The target is a bacterial DUF2750 domain-containing protein: MPYRMNEKQFDAVLALDGFDRYDYFVSKSKVADWELLWGVKSDDGWLVPVASEEFDYFPLWPHPEYAQKIVDENFPGHRATEISLEELLEHWLPLFEKSQAKVAVFPDREWTFWCIEPQSLKEELLNEMARYL

The starting design is an 83-residue minibinder: MLTRKEIREQAEALWRRSLERRPDARPVRLRANDGDDEAFANQLPDGRWIVFYVEWLRSGFPIIVEELIDADEAARRYTIISQ

The two are predicted to dock like this:
Amino acid sequence: MPYRMNEKQFDAVLALDGFDRYDYFVSKSKVADWELLWGVKSDDGWLVPVASEEFDYFPLWPHPEYAQKIVDENFPGHRATEISLEELLEHWLPLFEKSQAKVAVFPDREWTFWCIEPQSLKEELLNEMARYL
Amino acid sequence: MLTRKEIREQAEALWRRSLERRPDARPVRLRANDGDDEAFANQLPDGRWIVFYVEWLRSGFPIIVEELIDADEAARRYTIISQ
Repeated sequence: MPYRMNEKQFDAVLALDGFDRYDYFVSKSKVADWELLWGVKSDDGWLVPVASEEFDYFPLWPHPEYAQKIVDENFPGHRATEISLEELLEHWLPLFEKSQAKVAVFPDREWTFWCIEPQSLKEELLNEMARYL
Repeated sequence: MLTRKEIREQAEALWRRSLERRPDARPVRLRANDGDDEAFANQLPDGRWIVFYVEWLRSGFPIIVEELIDADEAARRYTIISQ
């Protein structure tokens, strides 16, 4: 079962600054425990915001409630959609690296986020997982 | 809908909050070498920078990016604006 947050924890985590939300995503969230994370999808596919300089940002969240709340405000028709940690590490991050996309970790209501290169995120997640082995 | 001024002020506010948590960092204002856009950074003691900048999506939707870069990348991207 996915982790369920109480309302006060939900608001407190969402109010963190970008690095602290990133740290929550990697170190303090349930991603390592549940081996799941979330992007958002519409009938047209994954939400992948494209900057004017032709870089793509792939947003990821540690819980579906965050993803859904954030996209309901500005990207109607999208729904939180799970990605296994294994799929992320083995398929998605290598694909993002090859296509020069970046990862937008845990956007908040203002769409501020910690940006990280896919290979760097993979290394940090693998290091975090190794701490529990 | 946020104006360009309002979104820049949000990015500046994030920059200042980040500095408050990092008393050993040196705050600098930046100009992007490509495109002349304003950005902000906190230079860390180890020589890396946390940069804060607005990115405009093709739809016109603004996002605020926070990124850790090394000094060589910073020099490629930015010029420090004098006081």

The binder's fourth strand pairs, backbone to backbone, with the target's Trp111 to Cys115, a stretch rich in aromatic rings. Its third strand and adjoining loop follow target Pro49 to Ser52, and its first helix lies near the target's acidic Asp17, Asp20 and Glu110. All structures and binding changes here are computed, with no confirmation by measurement. Each mutant is made from, and compared with, the current lead, initially the starting design.

## Position 58

The binder's loop residue Arg58 forms a backbone hydrogen bond with target Val50 and a salt bridge with target Glu54. What does proline in place of Arg58 do?

The swap is predicted to be tolerated, and the lead stays. Proline loses both interactions and only grazes Val50, which suggests that neither is essential.

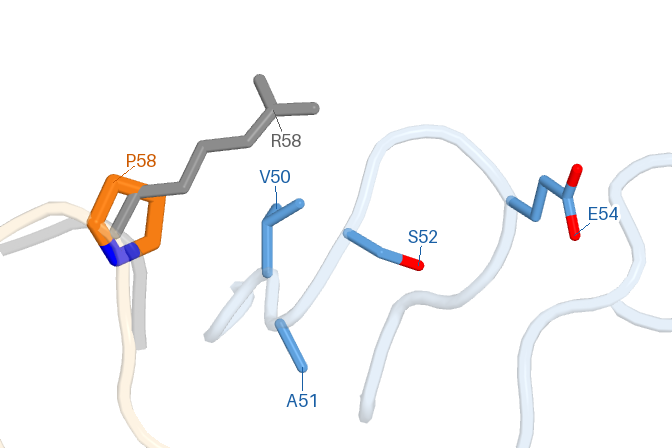
Proline (orange) in place of Arg58 (gray), with target Val50, Ser52 and Glu54 in blue. The close-ups each come from a single predicted structure, whose polar contacts are dashed; only those that persist from model to model count as bonds in the text.

## Positions 55 and 66

Binder Glu55 rests against target Ala51 and Tyr57, while binder Glu66 pairs with the target's strand and touches its Trp114. How does phenylalanine in place of Glu55 fare alongside tryptophan in place of Glu66?

Together they are expected to reduce affinity greatly. No reliable bound arrangement emerges, so contacts cannot show which swap is responsible.

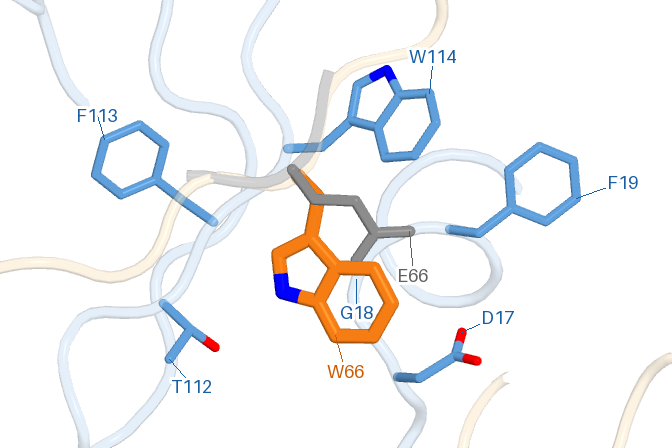
Tryptophan in place of Glu66, with target Gly18, Phe19 and Trp114.

## Positions 50 and 58

Binder Ile50 leans on target Trp114, and binder Arg58 reaches target Val50 and Glu54. What follows from threonine in place of Ile50 and lysine in place of Arg58?

Predicted affinity hardly moves, and neither swap is kept. Threonine still meets Trp114, and lysine holds Val50 without the salt bridge, which again looks dispensable.

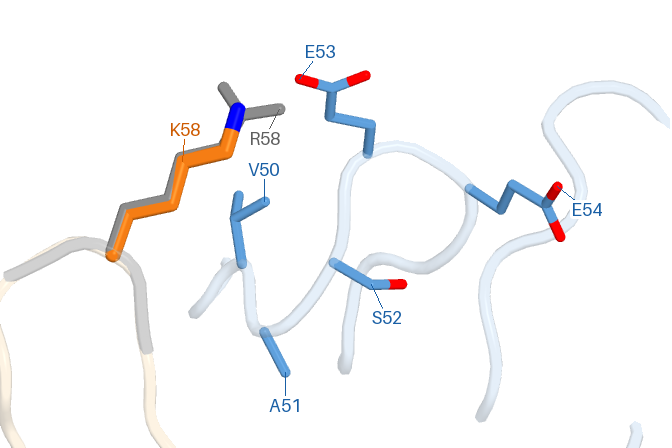
Lysine in place of Arg58, near target Val50 and Glu54.

## Position 10

On the binder's first helix, Gln10 just brushes target Glu110. Does arginine in place of Gln10 matter?

It is expected to enhance affinity, and this mutant becomes the current lead. Arginine settles against Glu110, and binder Arg21 gains a salt bridge with target Asp17. A long, positive side chain probably suits the acidic neighbour.

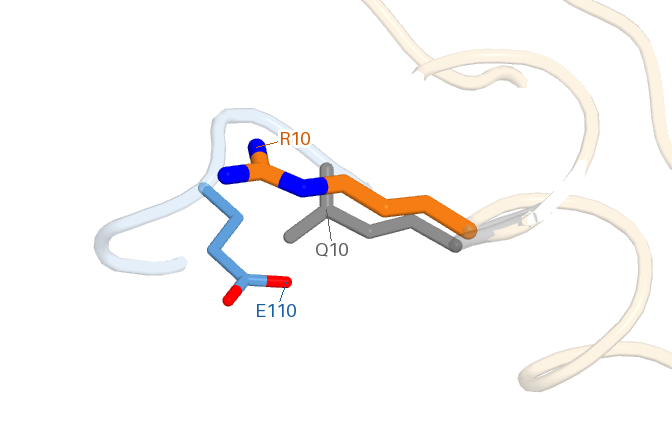
Arginine in place of Gln10, beside target Glu110.

## Positions 5 and 63

Binder Lys5 makes no lasting target contact, whereas Ile63, on the fourth strand, sits against target Tyr57, Trp111 and Phe113. What about glutamate in place of Lys5 with valine in place of Ile63?

The pair is predicted to be advantageous, and both swaps join the current lead. Valine retains the contacts with Trp111 and Phe113 but leaves target Tyr57, which now hydrogen-bonds to binder Glu55. Binder Leu14 and Arg22 gain contacts with target Asp17 and Phe19, respectively. The smaller side chain may let the interface resettle, though neither swap can be credited alone.

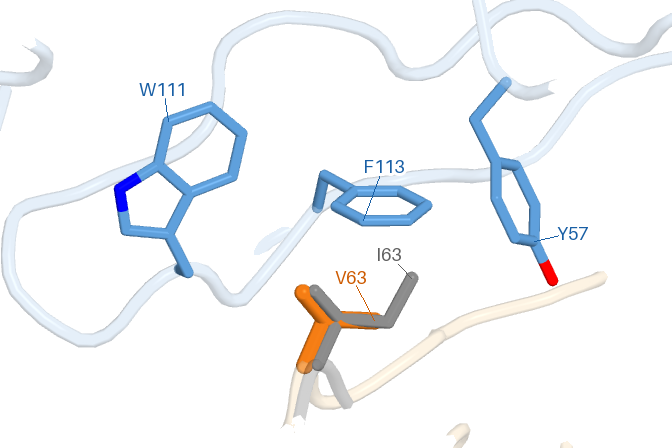
Valine in place of Ile63, with target Tyr57, Trp111 and Phe113.

## Position 10

In the current lead, Arg10 forms a salt bridge with target Glu110. What happens with leucine in place of Arg10?

A large drop in affinity is expected. Leucine still touches Glu110 but cannot pair with its charge, so mere contact seems insufficient here.

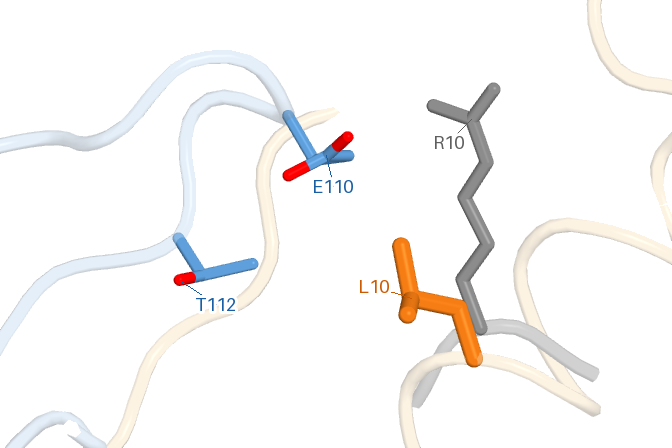
Leucine in place of Arg10, near target Glu110 and Thr112.

## Position 67

Binder Glu67 lies against target Cys115, close to the like charge of target Glu117. How does threonine in place of Glu67 compare?

It is predicted to be tolerated but is not adopted. Threonine removes the charge and hydrogen-bonds to the Cys115 backbone, apparently for little net benefit.

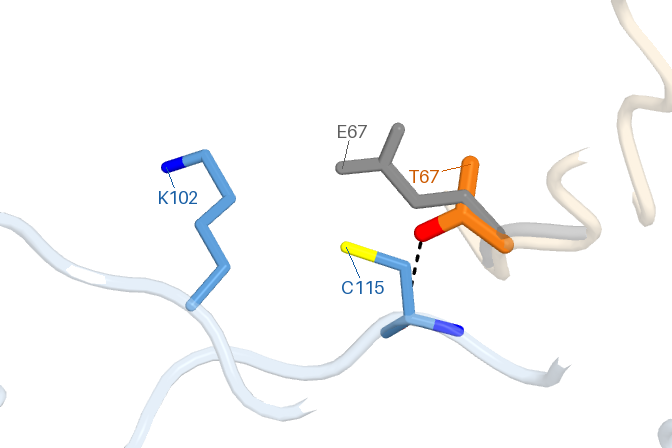
Threonine in place of Glu67, with target Lys102 and Cys115.

## Positions 21 and 57

Binder Arg21 forms a salt bridge with target Asp20, and binder Leu57 covers target Pro49 and Val50. What comes of proline in place of Arg21 plus threonine in place of Leu57?

This mutant is predicted to be damaging. Proline loses hold of the target, threonine keeps only Val50, and binder Arg58 loses its backbone bond. A disturbed helix, the missing salt bridge or thinner packing could each contribute.

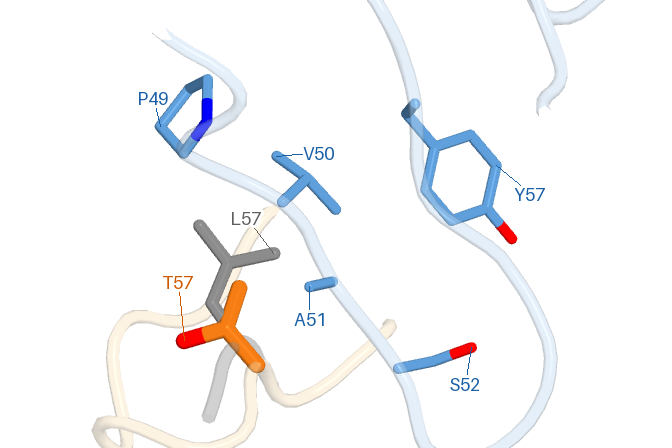
Threonine in place of Leu57, by target Pro49 and Val50.

## Position 66

Besides pairing with the target's strand, binder Glu66 hydrogen-bonds to the backbone of target Gly18 and Phe19, close to the target's negative Asp17. What does lysine in place of Glu66 bring?

It is expected to reduce affinity sharply. Strand pairing and packing against target Gly18 and Trp114 survive, but the bonds to Gly18 and Phe19 vanish. A carboxylate can accept hydrogen bonds from backbone amides where a helix begins, which likely outweighs repulsion from Asp17.

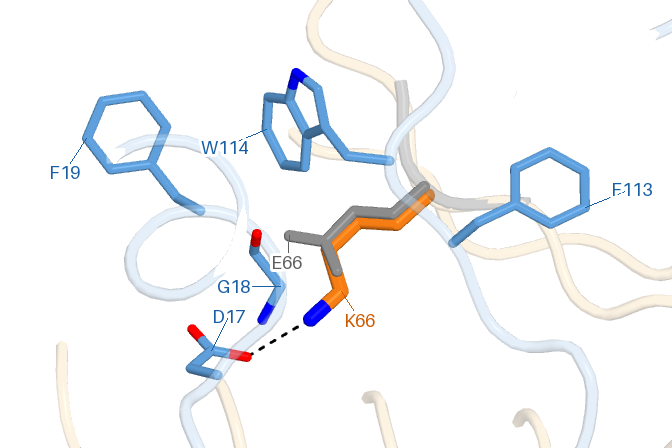
Lysine in place of Glu66, with target Asp17, Gly18 and Phe19.

## Positions 18 and 65

Binder Ser18 skims target Asp17, while binder Val65 nestles against target Phe113 and Cys115. What is the effect of arginine in place of Ser18 and lysine in place of Val65?

The combination is predicted to be severely damaging, and the complex cannot be modelled with confidence. Burying lysine's charge in a nonpolar patch is a plausible cause, but the arginine may share the blame.

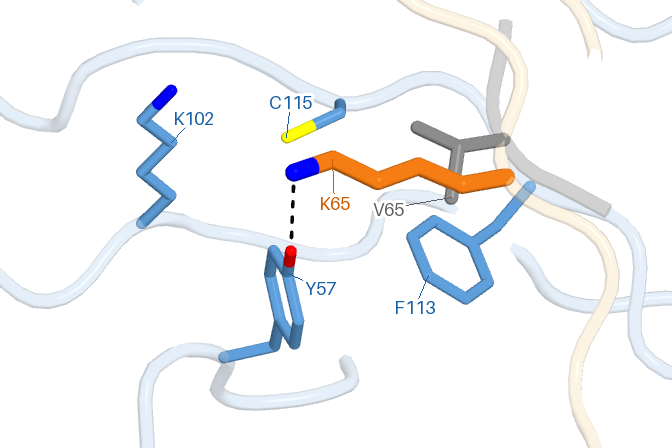
Lysine in place of Val65, with target Lys102, Phe113 and Cys115.

## Position 64

Binder Ile64 bonds through its backbone to target Trp111 and Phe113 and touches target Thr112. Does phenylalanine in place of Ile64 change anything?

Affinity is expected to stay about level, so isoleucine remains. The same local contacts persist, perhaps because strand pairing here depends little on side-chain size.

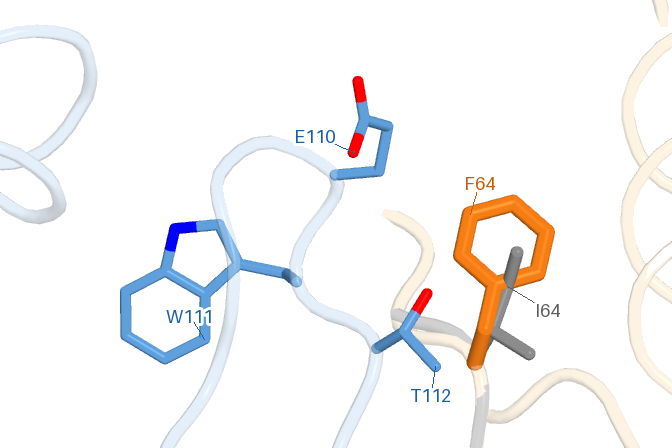
Phenylalanine in place of Ile64, near target Trp111 and Thr112.

## Position 58

Binder Arg58 now contacts target Val50 through packing and a backbone bond. How does leucine in place of Arg58 do?

The prediction is that it is tolerated, leaving the lead unchanged. Leucine preserves both contacts and adds target Ser52, so a positive charge seems unnecessary here.

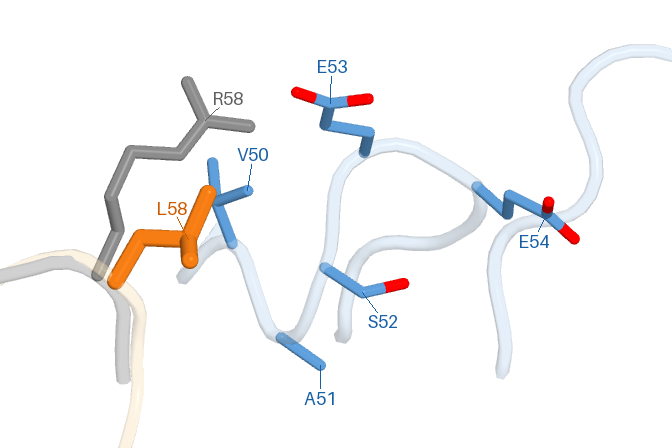
Leucine in place of Arg58, beside target Val50 and Ser52.

## Position 57

Leu57, on the binder's third strand, presses against target Pro49 and Val50. What if there is alanine in place of Leu57?

The swap is expected to reduce affinity. Alanine scarcely reaches either residue, and the backbone bond from binder Arg58 shifts from Val50 to Pro49. A methyl group is probably too small for this nonpolar surface.

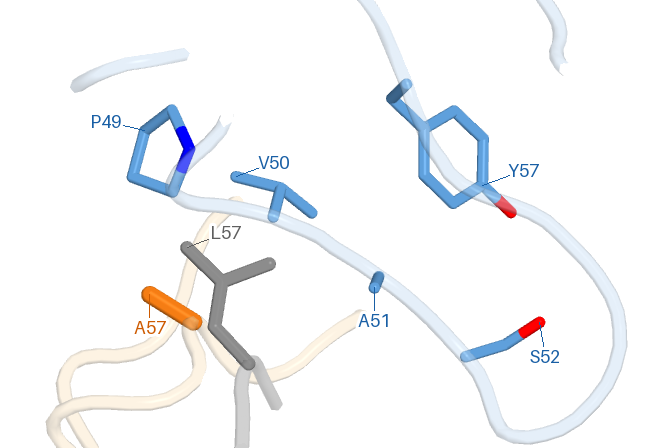
Alanine in place of Leu57, with target Pro49 and Val50.

## Position 57 again

Against the same target pair, Pro49 and Val50, what does tyrosine in place of Leu57 do?

It too is predicted to be damaging. The ring reaches both residues, but binder Glu55 loses contact with target Ala51. Taken with alanine, this suggests that fit matters more than bulk.

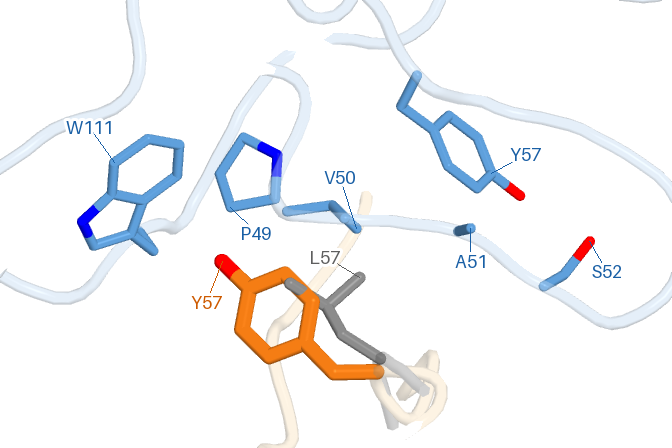
Tyrosine in place of Leu57, near target Pro49, Val50 and Ala51.

## Position 55

Binder Glu55 touches target Ala51 and hydrogen-bonds to target Tyr57. How does phenylalanine in place of Glu55 fare alone?

Lower affinity is expected. The new ring meets the target's Ala51, Phe55 and Tyr57 but cannot make the hydrogen bond, and the extra packing apparently fails to compensate.

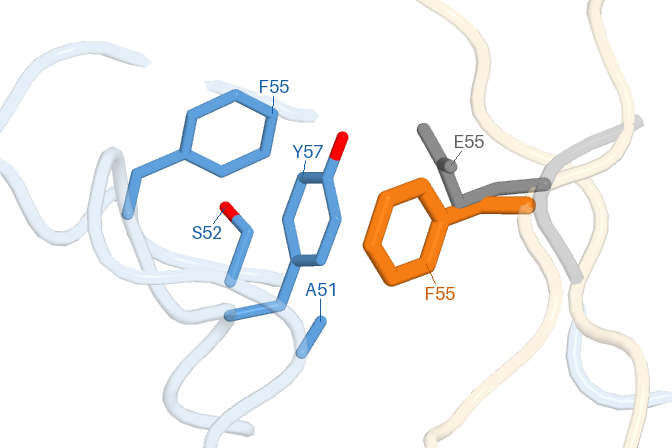
Phenylalanine in place of Glu55, with the target's Ala51, Phe55 and Tyr57.

## Positions 10 and 58

Binder Arg10 pairs with target Glu110, and binder Arg58 holds target Val50. What results from tyrosine in place of Arg10 with glutamate in place of Arg58?

The two are expected to reduce affinity. Tyrosine hydrogen-bonds to Glu110 and touches target Thr112, while glutamate keeps the Val50 contacts. The lost salt bridge is a likely cause, although a new negative charge near target Glu54 may also count.

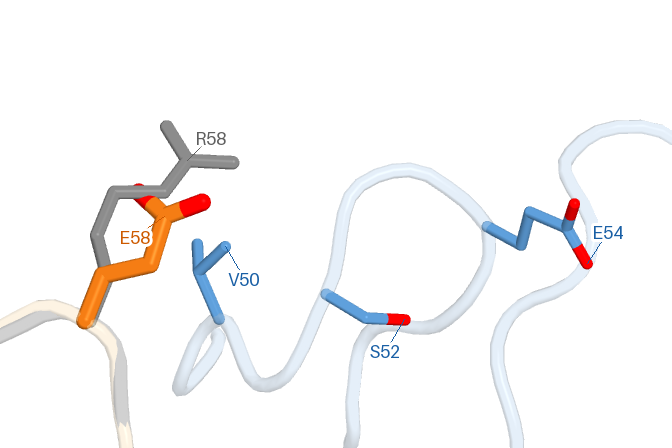
Glutamate in place of Arg58, near target Val50 and Glu54.

## Position 22

The binder's loop residue Arg22 forms a salt bridge with target Asp17 and rests on target Phe19. What about tyrosine in place of Arg22?

Little change in affinity is predicted, and the swap is set aside. Tyrosine only grazes Phe19, but binder Arg21 picks up Asp17, possibly covering the loss.

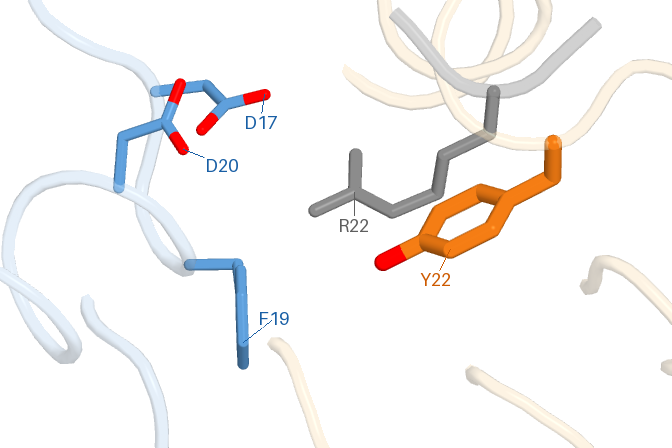
Tyrosine in place of Arg22, with target Asp17, Phe19 and Asp20.

## Positions 18 and 61

Binder Ser18 lightly touches target Asp17, and binder Phe61 sits among target Asn74, Phe75 and Trp111. How do alanine in place of Ser18 and serine in place of Phe61 perform?

They are predicted to be damaging. Alanine keeps the faint contact, whereas serine at 61 has no steady partner. Loss of the ring's packing is the likelier explanation, though it is not tested alone.

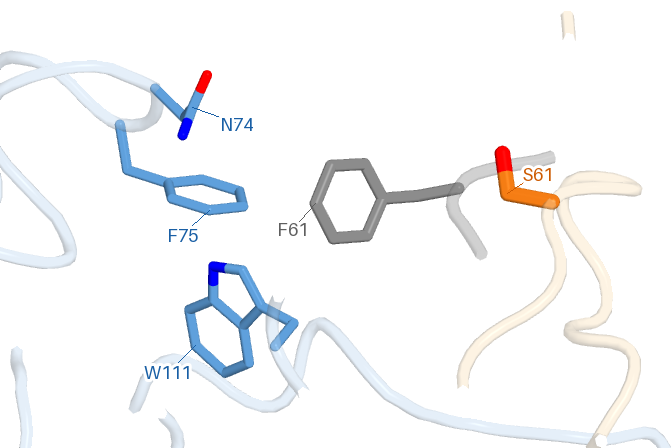
Serine in place of Phe61, with target Asn74, Phe75 and Trp111.

## Positions 22 and 61

Binder Arg22 engages target Asp17 and Phe19, while binder Phe61 meets target Asn74, Phe75 and Trp111. What happens with asparagine in place of Arg22 and leucine in place of Phe61?

This mutant is predicted to be tolerated, without displacing the lead. Asparagine lets go of the target, but leucine keeps the ring's partners, suggesting that a sizeable nonpolar group suffices at 61.

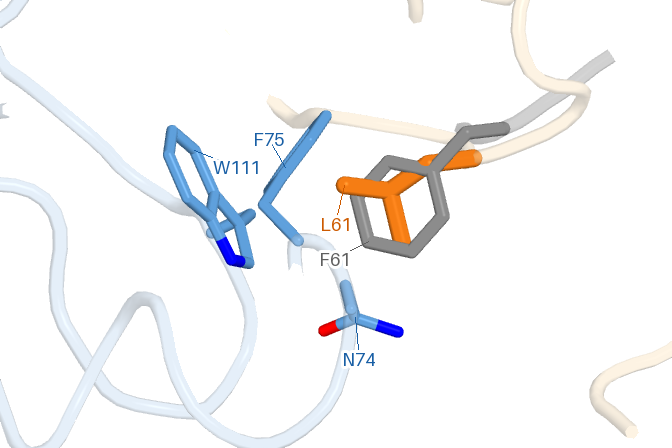
Leucine in place of Phe61, beside target Asn74, Phe75 and Trp111.

## What the target wants

The best design carries glutamate in place of Lys5, arginine in place of Gln10 and valine in place of Ile63, which together are expected to enhance affinity greatly over the start.

Its sequence is: MLTREEIRERAEALWRRSLERRPDARPVRLRANDGDDEAFANQLPDGRWIVFYVEWLRSGFPVIVEELIDADEAARRYTIISQ

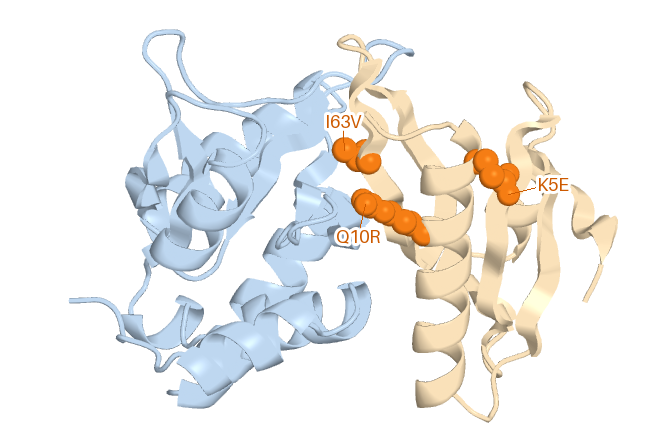
The final complex, with the target pale blue, the binder pale orange and side chains that differ from the start as orange spheres.

The predictions favor a binder that pairs with the target's strand through positions 64 and 66 and surrounds that pairing with well-fitted nonpolar side chains: valine at 63 and 65, leucine at 57, and phenylalanine or leucine at 61. They also favor specific polar partners: arginine at 10 for target Glu110, glutamate at 55 for target Tyr57, and glutamate at 66 for the backbone of target Gly18 and Phe19.

Binder positions 22, 50, 58, 64 and 67 appear more forgiving. The predictions argue against leucine at 10, lysine at 66, phenylalanine at 55, and a much smaller or larger residue at 57. Less certainly, since the evidence comes from paired swaps, they also disfavor lysine at 65, serine at 61 and proline at 21.